The target was a bacterial GIY-YIG nuclease family protein.

Target sequence: MFWVYILQCSDKSYYTGQTDNLEKRLTQHQDKMIPGCYTSTRLPIQLKFSQEFMSREEALNAERQIKGWSRRKKEALINGDWQALSDYSKRKN

Starting antibody Fv, numbered sequentially along each chain: VH: QVQLVQSGAEVKKPGASVKVSCKASGYSLIASQLNWVRQAPRQGLEWMGMIMLFTGYPRYAQKFKDRVTMTRDTSTSTVYMELSSLRSEDTAVYYCARFPGFFRNPHNSDYWGQGTLVTVSS VL: DIVMTQTPLSLSVTPGQPASISCRSSESLPSSDDFTLLYWYLHKPGQPPQLLIYLASYRASGVPDRFSGSGSGTDFTLKISRVEAEDVGVYYCMQHWSYPRTFGGGTKVEIK

The predicted pose of the binder on its target:
């Protein structure tokens, strides 16, 4: 089982990650156990989105896709606002 | 491998409350959302709301927002749906479910509990 | 709320014959191949709903190829090329394009 996730950081920025153990990974972020990680200076973090996959390849593809998205597309995904997500995707610049 | 197991059937009087449990087994629910769906006799399926398991944040359908509370206990991998001020029209089978995710997944990550019959009799 | 309207309300089918169920949404659902958040379920009494079709046209794991989904915009169709006895039950479409998630009213399929 593999996961893609989005964290909201203390500065309201978003972090996208992929893991094979989401619970462990979230604990590592919260406890500053990942040296040099973007989140380590922006605690607390809050889980805003996750989805599981049976293959690592599918999870990595989804992670790569989300990382390329604008902030408003990420927020649309987090809020379940698929109409906004679709509208923003149509006007790619 | 993933199972959602719900609490047993209940009989309630009008005005009472009911609390239905849904226990996940086979994986951690930490990042999952669980939805609640009901079906009254001779009626269709009706979405009631969902809860984010890690944060405990719920989202309710407008129809139920004043009467429903969804909570979770991460230590037992269990979610709860409590419906208050019960009426006869709340007689239904109540399901917990994990719907398919936004991204395409050929393994189809949809899972449903077995259902819990709640009977409200006056 | 997006209203999902199914037709017909019931269908009586001779075994081996085709069946077709229509679902219409009150608002257009996006027609992007990857983002048409329209789903079909089969619900048999005493069992939880069973997912048949996801994202308008993809068969869920283990679903026979006699089931197919199609459509875009506001109009969606589930087809069963040859109805079998195990296909009896109530079929629902569901959208999760927006909250609240909403189901169609259902189509009961029976064997003649």
């Amino acid at each position: 089982m593999f996961w893609v996730y989005i964290l909201q950081c203390s500065d309201k920025s978003y972090y996208t990650g992929q893991t094979d153990n989401l619970e462990k990974r979230l604990t590592q972020h919260q406890d500053k156990m990942i040296p040099g990680c973007y989140t380590s200076t922006r605690l607390p973090i809050q889980l805003k989105f996750s989805q599981e996959f049976m293959s690592r390849e599918e999870a990595l593809n989804a992670e790569r896709q989300i990382k390329g998205w604008s902030r408003r597309k990420k927020e649309a995904l987090i809020n379940g606002d698929w109409q906004a997500l679709s509208d923003y995707s149509k006007r790619k610049n | 491998q993933v199972q959602l197991v719900q609490s047993g059937a209940e009989v309630k009087k009008p005005g009472a409350s009911v609390k239905v449990s849904c226990k996940a087994s086979g994986y951690s629910l930490i990042a999952s959302q669980l939805n609640w769906v009901r079906q009254a006799p001779r009626q269709g399926l009706e979405w009631m709301g969902m809860i984010m398991l890690f944060t405990g944040y719920p989202r309710y359908a407008q129809k139920f927002k004043d009467r429903v509370t969804m909570t979770r206990d991460t230590s037992t991998s269990t979610v709860y749906m409590e419906l208050s001020s019960l009426r006869s029209e709340d007689t239904a089978v109540y399901y917990c479910a994990r719907f398919p995710g936004f991204f395409r997944n050929p393994h189809n990550s949809d899972y449903w509990g077995q259902g819990t019959l709640v009977t409200v009799s006056s | 709320d997006i209203v999902m309207t199914q037709t017909p309300l019931s269908l009586s089918v001779t075994p081996g014959q085709p069946a077709s169920i229509s679902c219409r949404s009150s608002e257009s659902l996006p027609s992007s191949d990857d983002f048409t958040l329209l789903y079909w379920y089969l619900h048999k009494p005493g069992q939880p709903p069973q997912l048949l079709i996801y994202l308008a046209s993809y068969r869920a794991s283990g679903v026979p190829d006699r089931f197919s989904g199609s459509g875009s915009g506001t109009d969606f169709t589930l087809k069963i090329s040859r109805v079998e006895a195990e296909d009896v039950g109530v079929y629902y479409c569901m959208q999760h394009w927006s909250y609240p998630r909403t189901f169609g009213g259902g189509t009961k399929v029976e064997i003649k």

All structures and binding outcomes described here were predicted by computation, not measured.

## Variant 1

Light-chain leucine 29 to valine and tryptophan 97 to phenylalanine were predicted to improve binding, and both entered the parent sequence. Trp97 had rested against target Trp82, Gln83 and Ser86. The smaller Phe97 lay against Gln83 and formed a backbone-to-backbone hydrogen bond with it. Position 29 made no lasting contact either way, so Phe97 seemed the likelier contributor, though it was not tested alone.

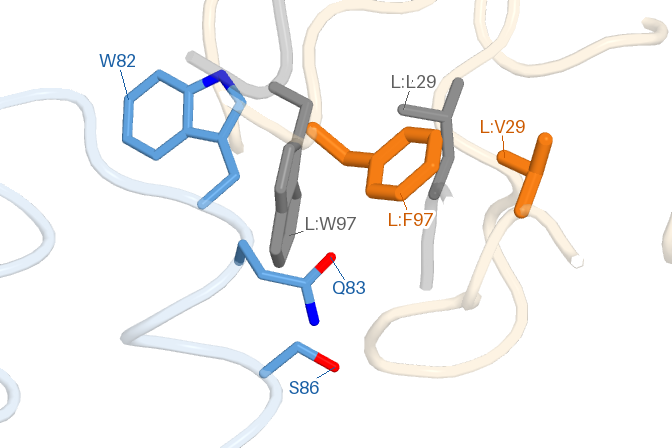
Light-chain tryptophan 97 to phenylalanine and leucine 29 to valine (old side chains gray, new orange), with target Trp82, Gln83 and Ser86 (blue). Only one of the repeated predictions is pictured each time, with dashes for its possible hydrogen bonds; the text goes by what most predictions agree on, which may be fewer bonds.

## Variant 2

Heavy-chain phenylalanine 102 to tyrosine and phenylalanine 103 to glutamine came out far behind in the prediction and were dropped. Phe102 had covered target Leu77, Trp82 and Leu85, while Phe103 sat among target Phe49, Phe53, Ala62, Ile66, Trp69 and Leu77. The variant could not be placed reliably, suggesting that this hydrophobic surface tolerated the polar groups poorly.

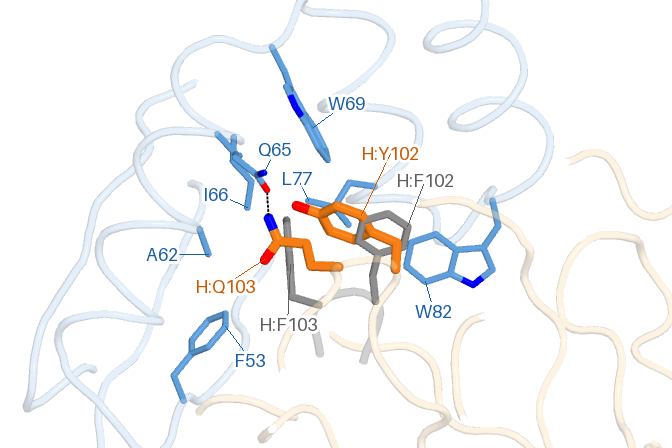
Heavy-chain phenylalanine 102 to tyrosine and phenylalanine 103 to glutamine, with target Phe53, Ile66, Leu77 and Trp82.

## Variant 3

With heavy-chain phenylalanine 103 to asparagine and light-chain arginine 101 to tyrosine, predicted affinity decreased sharply, and neither edit was kept. No dependable binding geometry emerged. The small, polar asparagine probably could not fill the Phe103 pocket, and losing the hydrogen bond from Arg101 to the target's Gly80 backbone may have added to the cost.

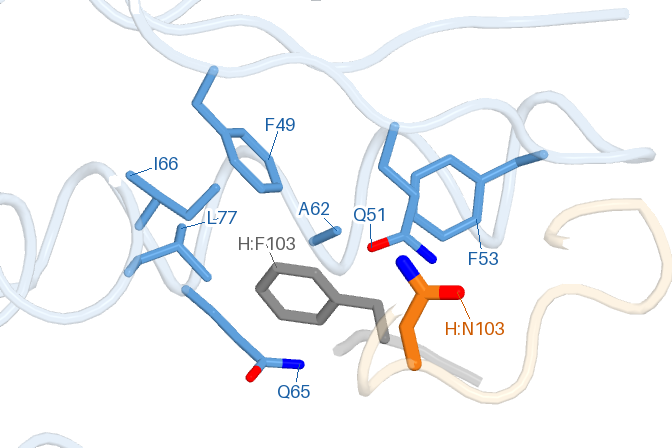
Heavy-chain phenylalanine 103 to asparagine, overlaid on the parent pose, with target Phe49, Phe53 and Ile66.

## Variant 4

Heavy-chain phenylalanine 103 to tyrosine and asparagine 105 to threonine were expected to reduce affinity and were set aside. Tyr103 kept the backbone hydrogen bond to target Gln51 and bonded to Gln65, but lost Phe49, Trp69 and Leu77. Its hydroxyl may have drawn the ring away from those hydrophobic residues. Thr105 traded a hydrogen bond to the target's Glu52 backbone for one to Glu58.

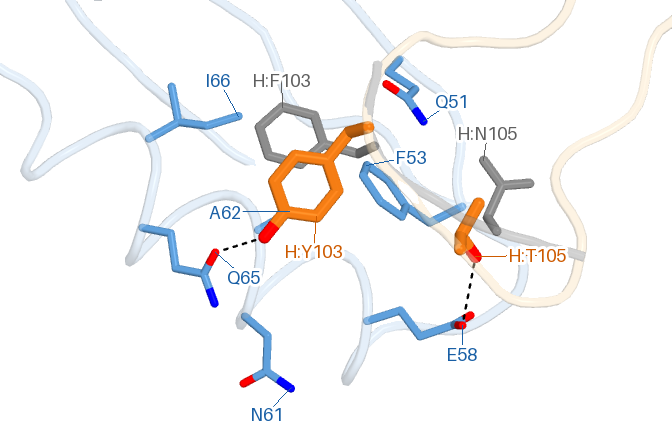
Heavy-chain phenylalanine 103 to tyrosine and asparagine 105 to threonine, with target Phe53, Glu58 and Gln65.

## Variant 5

Heavy-chain glutamine 33 to phenylalanine and light-chain leucine 37 to methionine came out ahead in the prediction and were carried forward. Gln33 had only grazed target Gly80, whereas Phe33 lay across Asn79 and Gly80, where glycine's lack of a side chain plausibly let a flat ring approach. Met37 met target Trp82, as leucine had.

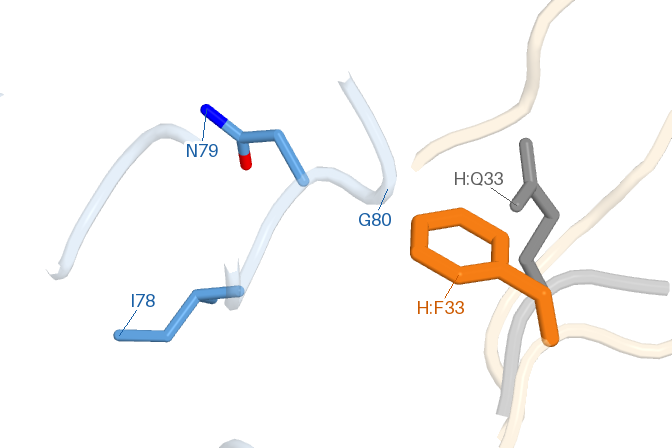
Heavy-chain glutamine 33 to phenylalanine, with target Ile78, Asn79 and Gly80.

## Variant 6

Heavy-chain threonine 55 to aspartate and light-chain phenylalanine 97 to threonine left predicted affinity about level, so the parent sequence stood. Asp55 made less contact with target Lys48 than threonine had, despite its complementary charge. Thr97 gave up the ring's packing but kept the backbone bond to target Gln83, which perhaps mattered more.

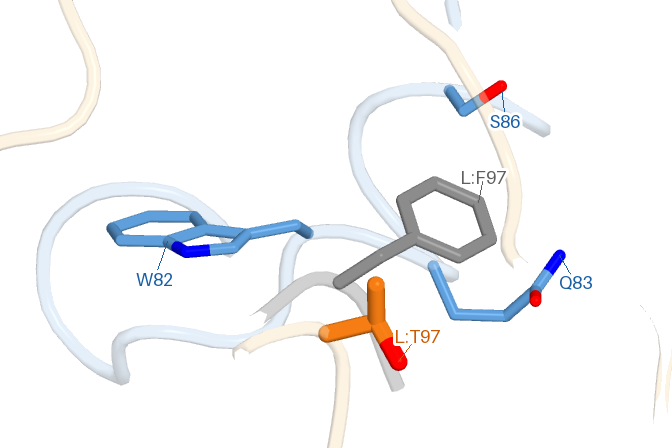
Light-chain phenylalanine 97 to threonine, with target Trp82, Gln83 and Ser86.

## Variant 7

Heavy-chain tyrosine 27 to lysine and asparagine 105 to leucine were predicted to impair binding greatly and were discarded. Lys27 formed a salt bridge with target Glu23 but lost tyrosine's contacts with Leu22 and Leu26. Leu105 stayed against target Phe53, but its side chain could not hydrogen-bond to the Glu52 backbone. Heavy-chain Phe103 also lost target Phe49. Either edit could have been responsible.

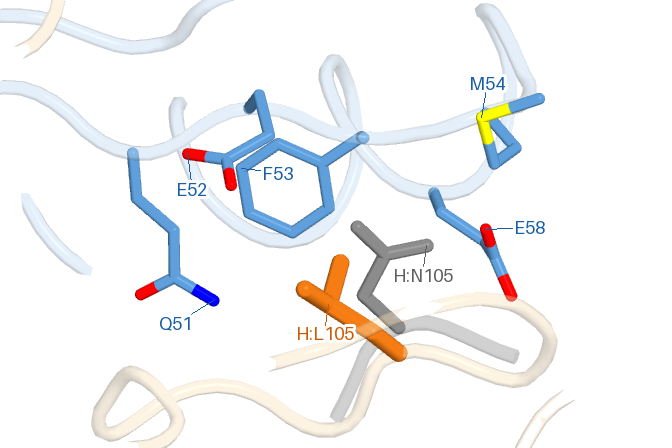
Heavy-chain asparagine 105 to leucine, with target Glu52, Phe53 and Glu58.

## Variant 8

After heavy-chain phenylalanine 103 to asparagine and proline 106 to glutamate, predicted affinity decreased steeply, and the parent sequence was retained. The modelled complex was too uncertain to interpret. Removing the Phe103 ring was again a likely cause, and since Pro106 had leaned on target Glu58, glutamate may have added charge repulsion.

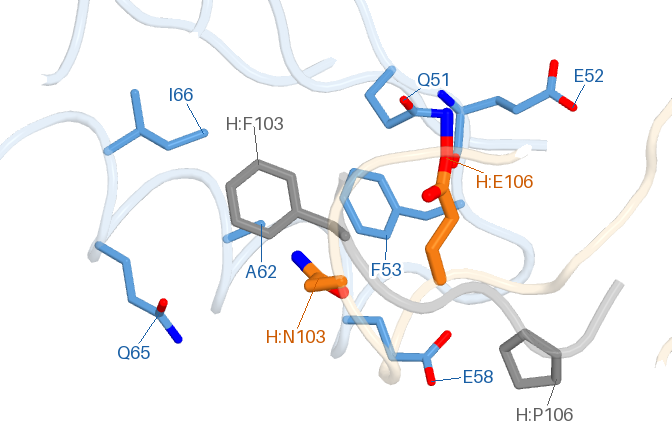
Heavy-chain phenylalanine 103 to asparagine and proline 106 to glutamate, with target Phe53, Glu58 and Ile66.

## Variant 9

Heavy-chain serine 32 to proline and light-chain tyrosine 99 to phenylalanine were expected to enhance affinity greatly, and both were adopted. Ser32 had only brushed target Ser50, while Pro32 pressed against Phe49 and may have stiffened its own loop. Phe99 stayed against target Gly80 and Asp81 without tyrosine's hydrogen bonds to the Asn79 and Gly80 backbone.

Heavy-chain Phe33 also reached target Trp82. Heavy-chain Tyr27 lost its contacts with target Leu22, Glu23 and Leu26, suggesting that this patch was dispensable.

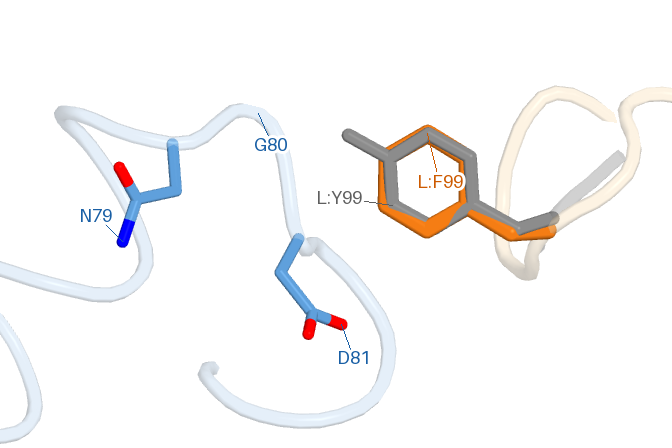
Light-chain tyrosine 99 to phenylalanine, with target Asn79, Gly80 and Asp81.

## Variant 10

With heavy-chain serine 28 to glycine, alanine 31 to glycine and methionine 52 to asparagine, predicted affinity increased, and all three joined the parent sequence. Met52 had rested on target Asn79, whereas Asn52 hydrogen-bonded to the backbone of Lys48 and Ile78. Both glycines made only glancing contact, and Ser28's bond to target Glu23 disappeared. The bridging amide was a plausible source of the gain, though it was not isolated.

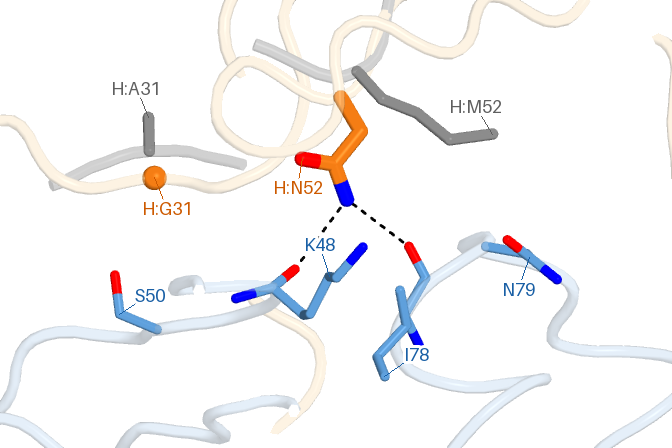
Heavy-chain methionine 52 to asparagine and alanine 31 to glycine, with target Lys48, Ser50, Ile78 and Asn79.

## Variant 11

Heavy-chain isoleucine 30 to valine, threonine 55 to alanine and phenylalanine 102 to glycine came out behind in the prediction and were not kept. Position 30 remained off the interface, and Ala55 still met target Lys48. Gly102 lost the ring's packing against target Leu77, Trp82 and Leu85, and the backbone bonds from heavy-chain positions 102 and 103 to target Gln51 vanished. Glycine was therefore the likeliest cause.

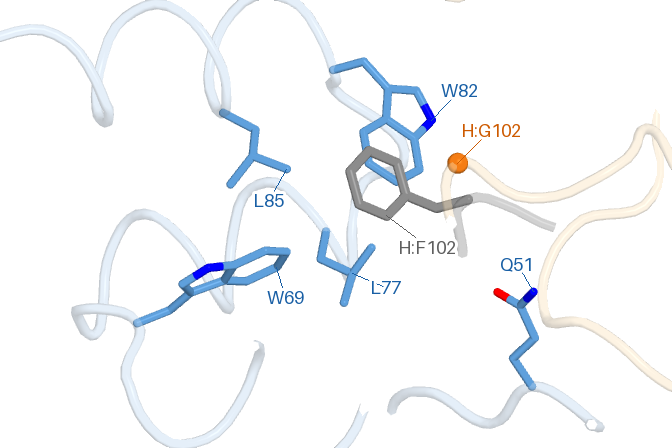
Heavy-chain phenylalanine 102 to glycine, with target Gln51, Leu77, Trp82 and Leu85.

## Variant 12

Heavy-chain phenylalanine 54 to tyrosine and light-chain proline 30 to valine made little difference to predicted binding and were not adopted. Tyr54 kept the ring's contacts along target Leu47 to Ser50 and added hydrogen bonds to Gln46 and Ser50. Val30, like proline, skimmed target Ser86. Packing lost elsewhere, including heavy-chain Phe103 against target Phe49, may have offset the new bonds.

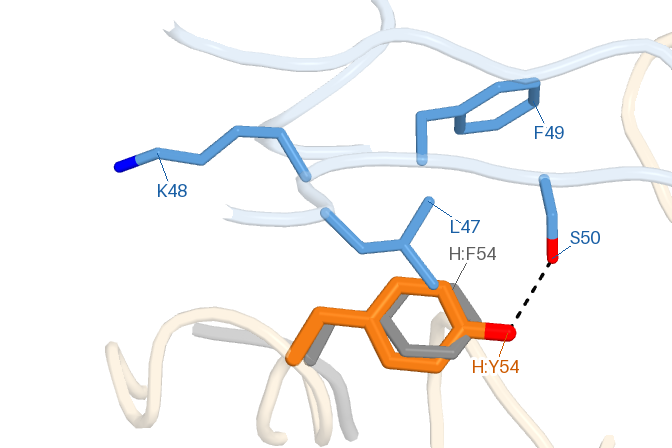
Heavy-chain phenylalanine 54 to tyrosine, with target Leu47, Lys48, Phe49 and Ser50.

## Variant 13

Light-chain phenylalanine 35 to threonine and threonine 36 to asparagine came out about even in the prediction, leaving the parent sequence in place. Phe35 had touched target Trp82, Leu85 and Ser86, while neither new residue held a contact. The ring apparently contributed little.

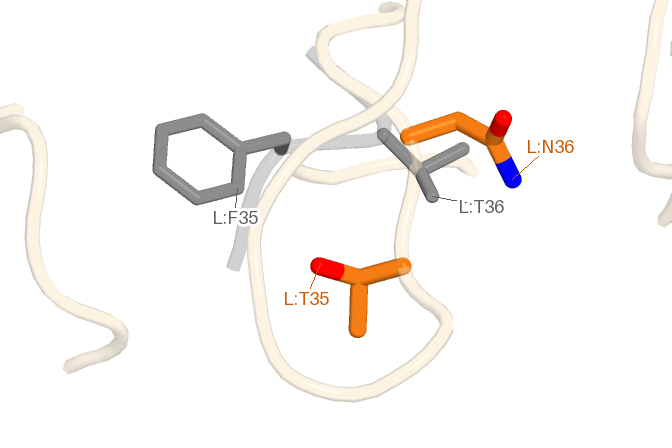
Light-chain phenylalanine 35 to threonine and threonine 36 to asparagine, with the parent overlaid on the variant's pose and no target residue close enough to draw.

## Variant 14

Heavy-chain phenylalanine 33 to methionine and phenylalanine 103 to tyrosine were predicted to impair binding and were dropped. Met33 kept target Asn79 but lost Ile78, Gly80 and Trp82. Tyr103 again bonded to target Gln65 while losing Phe49, Trp69 and Leu77. Reduced packing at either position could explain the result.

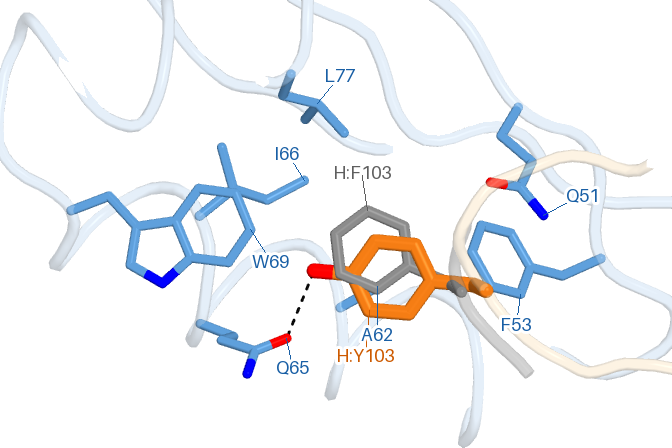
Heavy-chain phenylalanine 103 to tyrosine, with target Gln65, Trp69 and Leu77.

## Variant 15

Light-chain phenylalanine 35 to aspartate and methionine 37 to leucine left expected affinity essentially unchanged and were not carried forward. Asp35 made no lasting contact, and Leu37 still met target Trp82. Tolerance of this reversion suggested that heavy-chain Phe33 had mattered more in variant 5.

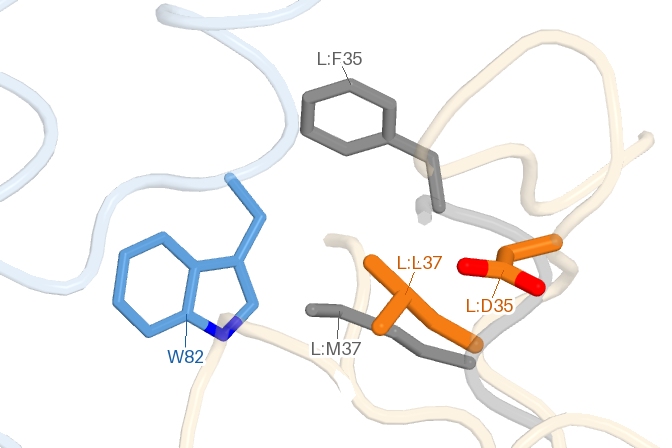
Light-chain phenylalanine 35 to aspartate and methionine 37 to leucine, with target Trp82 and the parent overlaid on the variant's pose.

## Variant 16

With heavy-chain glycine 28 to alanine and light-chain arginine 101 to lysine, predicted affinity held roughly steady, and the parent sequence stayed. Position 28 remained marginal to the interface. Lys101 lost arginine's hydrogen bond to the target's Gly80 backbone, so that bond appeared inessential.

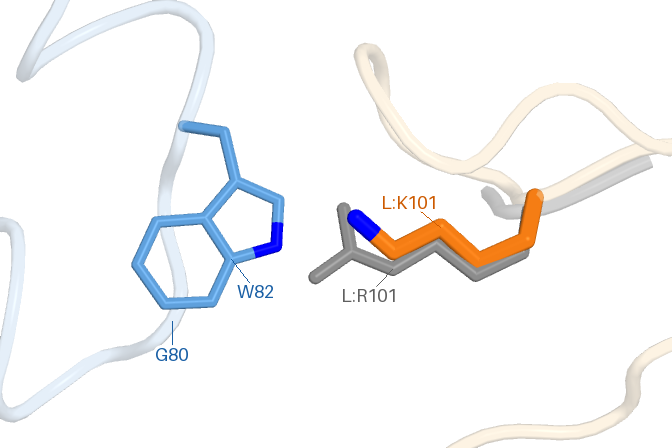
Light-chain arginine 101 to lysine, with target Gly80 and Trp82.

## What the predictions favored

Variant 10, which included the edits of variants 1, 5 and 9, was the best design. It came out far ahead of the start in the prediction, with a confidently modelled interface.

Final sequence: VH: QVQLVQSGAEVKKPGASVKVSCKASGYGLIGPFLNWVRQAPRQGLEWMGMINLFTGYPRYAQKFKDRVTMTRDTSTSTVYMELSSLRSEDTAVYYCARFPGFFRNPHNSDYWGQGTLVTVSS VL: DIVMTQTPLSLSVTPGQPASISCRSSESVPSSDDFTMLYWYLHKPGQPPQLLIYLASYRASGVPDRFSGSGSGTDFTLKISRVEAEDVGVYYCMQHFSFPRTFGGGTKVEIK

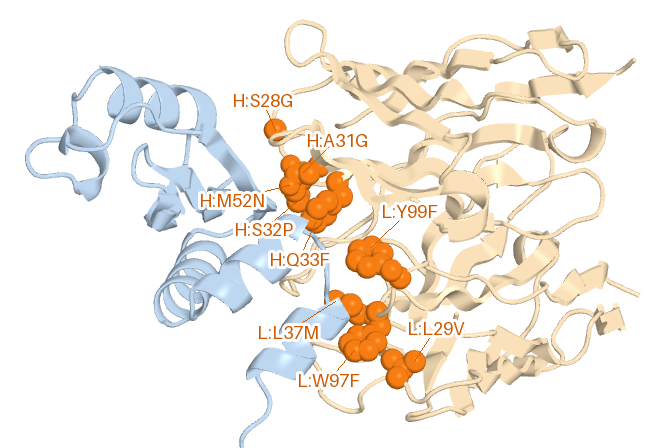
The final complex, with the target pale blue, the binder pale orange and side chains that differ from the start as orange spheres.

Above all, the predictions favored phenylalanine at heavy-chain 102 and 103, with the rings against the target's hydrophobic surface around Phe49, Ile66, Leu77 and Trp82, and the backbone bonded to Gln51. Every variant that made either residue smaller or more polar fell behind, even with tyrosine, although each also carried other edits.

Around that core, they favored heavy-chain Pro32 against target Phe49, a ring at heavy-chain 33 over target Asn79 and Gly80, heavy-chain Asn52 bonded to the target backbone, and an aromatic residue at heavy-chain 54. Light-chain Phe99 beside target Gly80, and leucine or methionine at light-chain 37 beside target Trp82, were also well suited. Light-chain 35 and 97 tolerated losing their rings.

The predictions argued against pairing heavy-chain Lys27 with Leu105, and against trading hydrophobic packing in the core for a new hydrogen bond.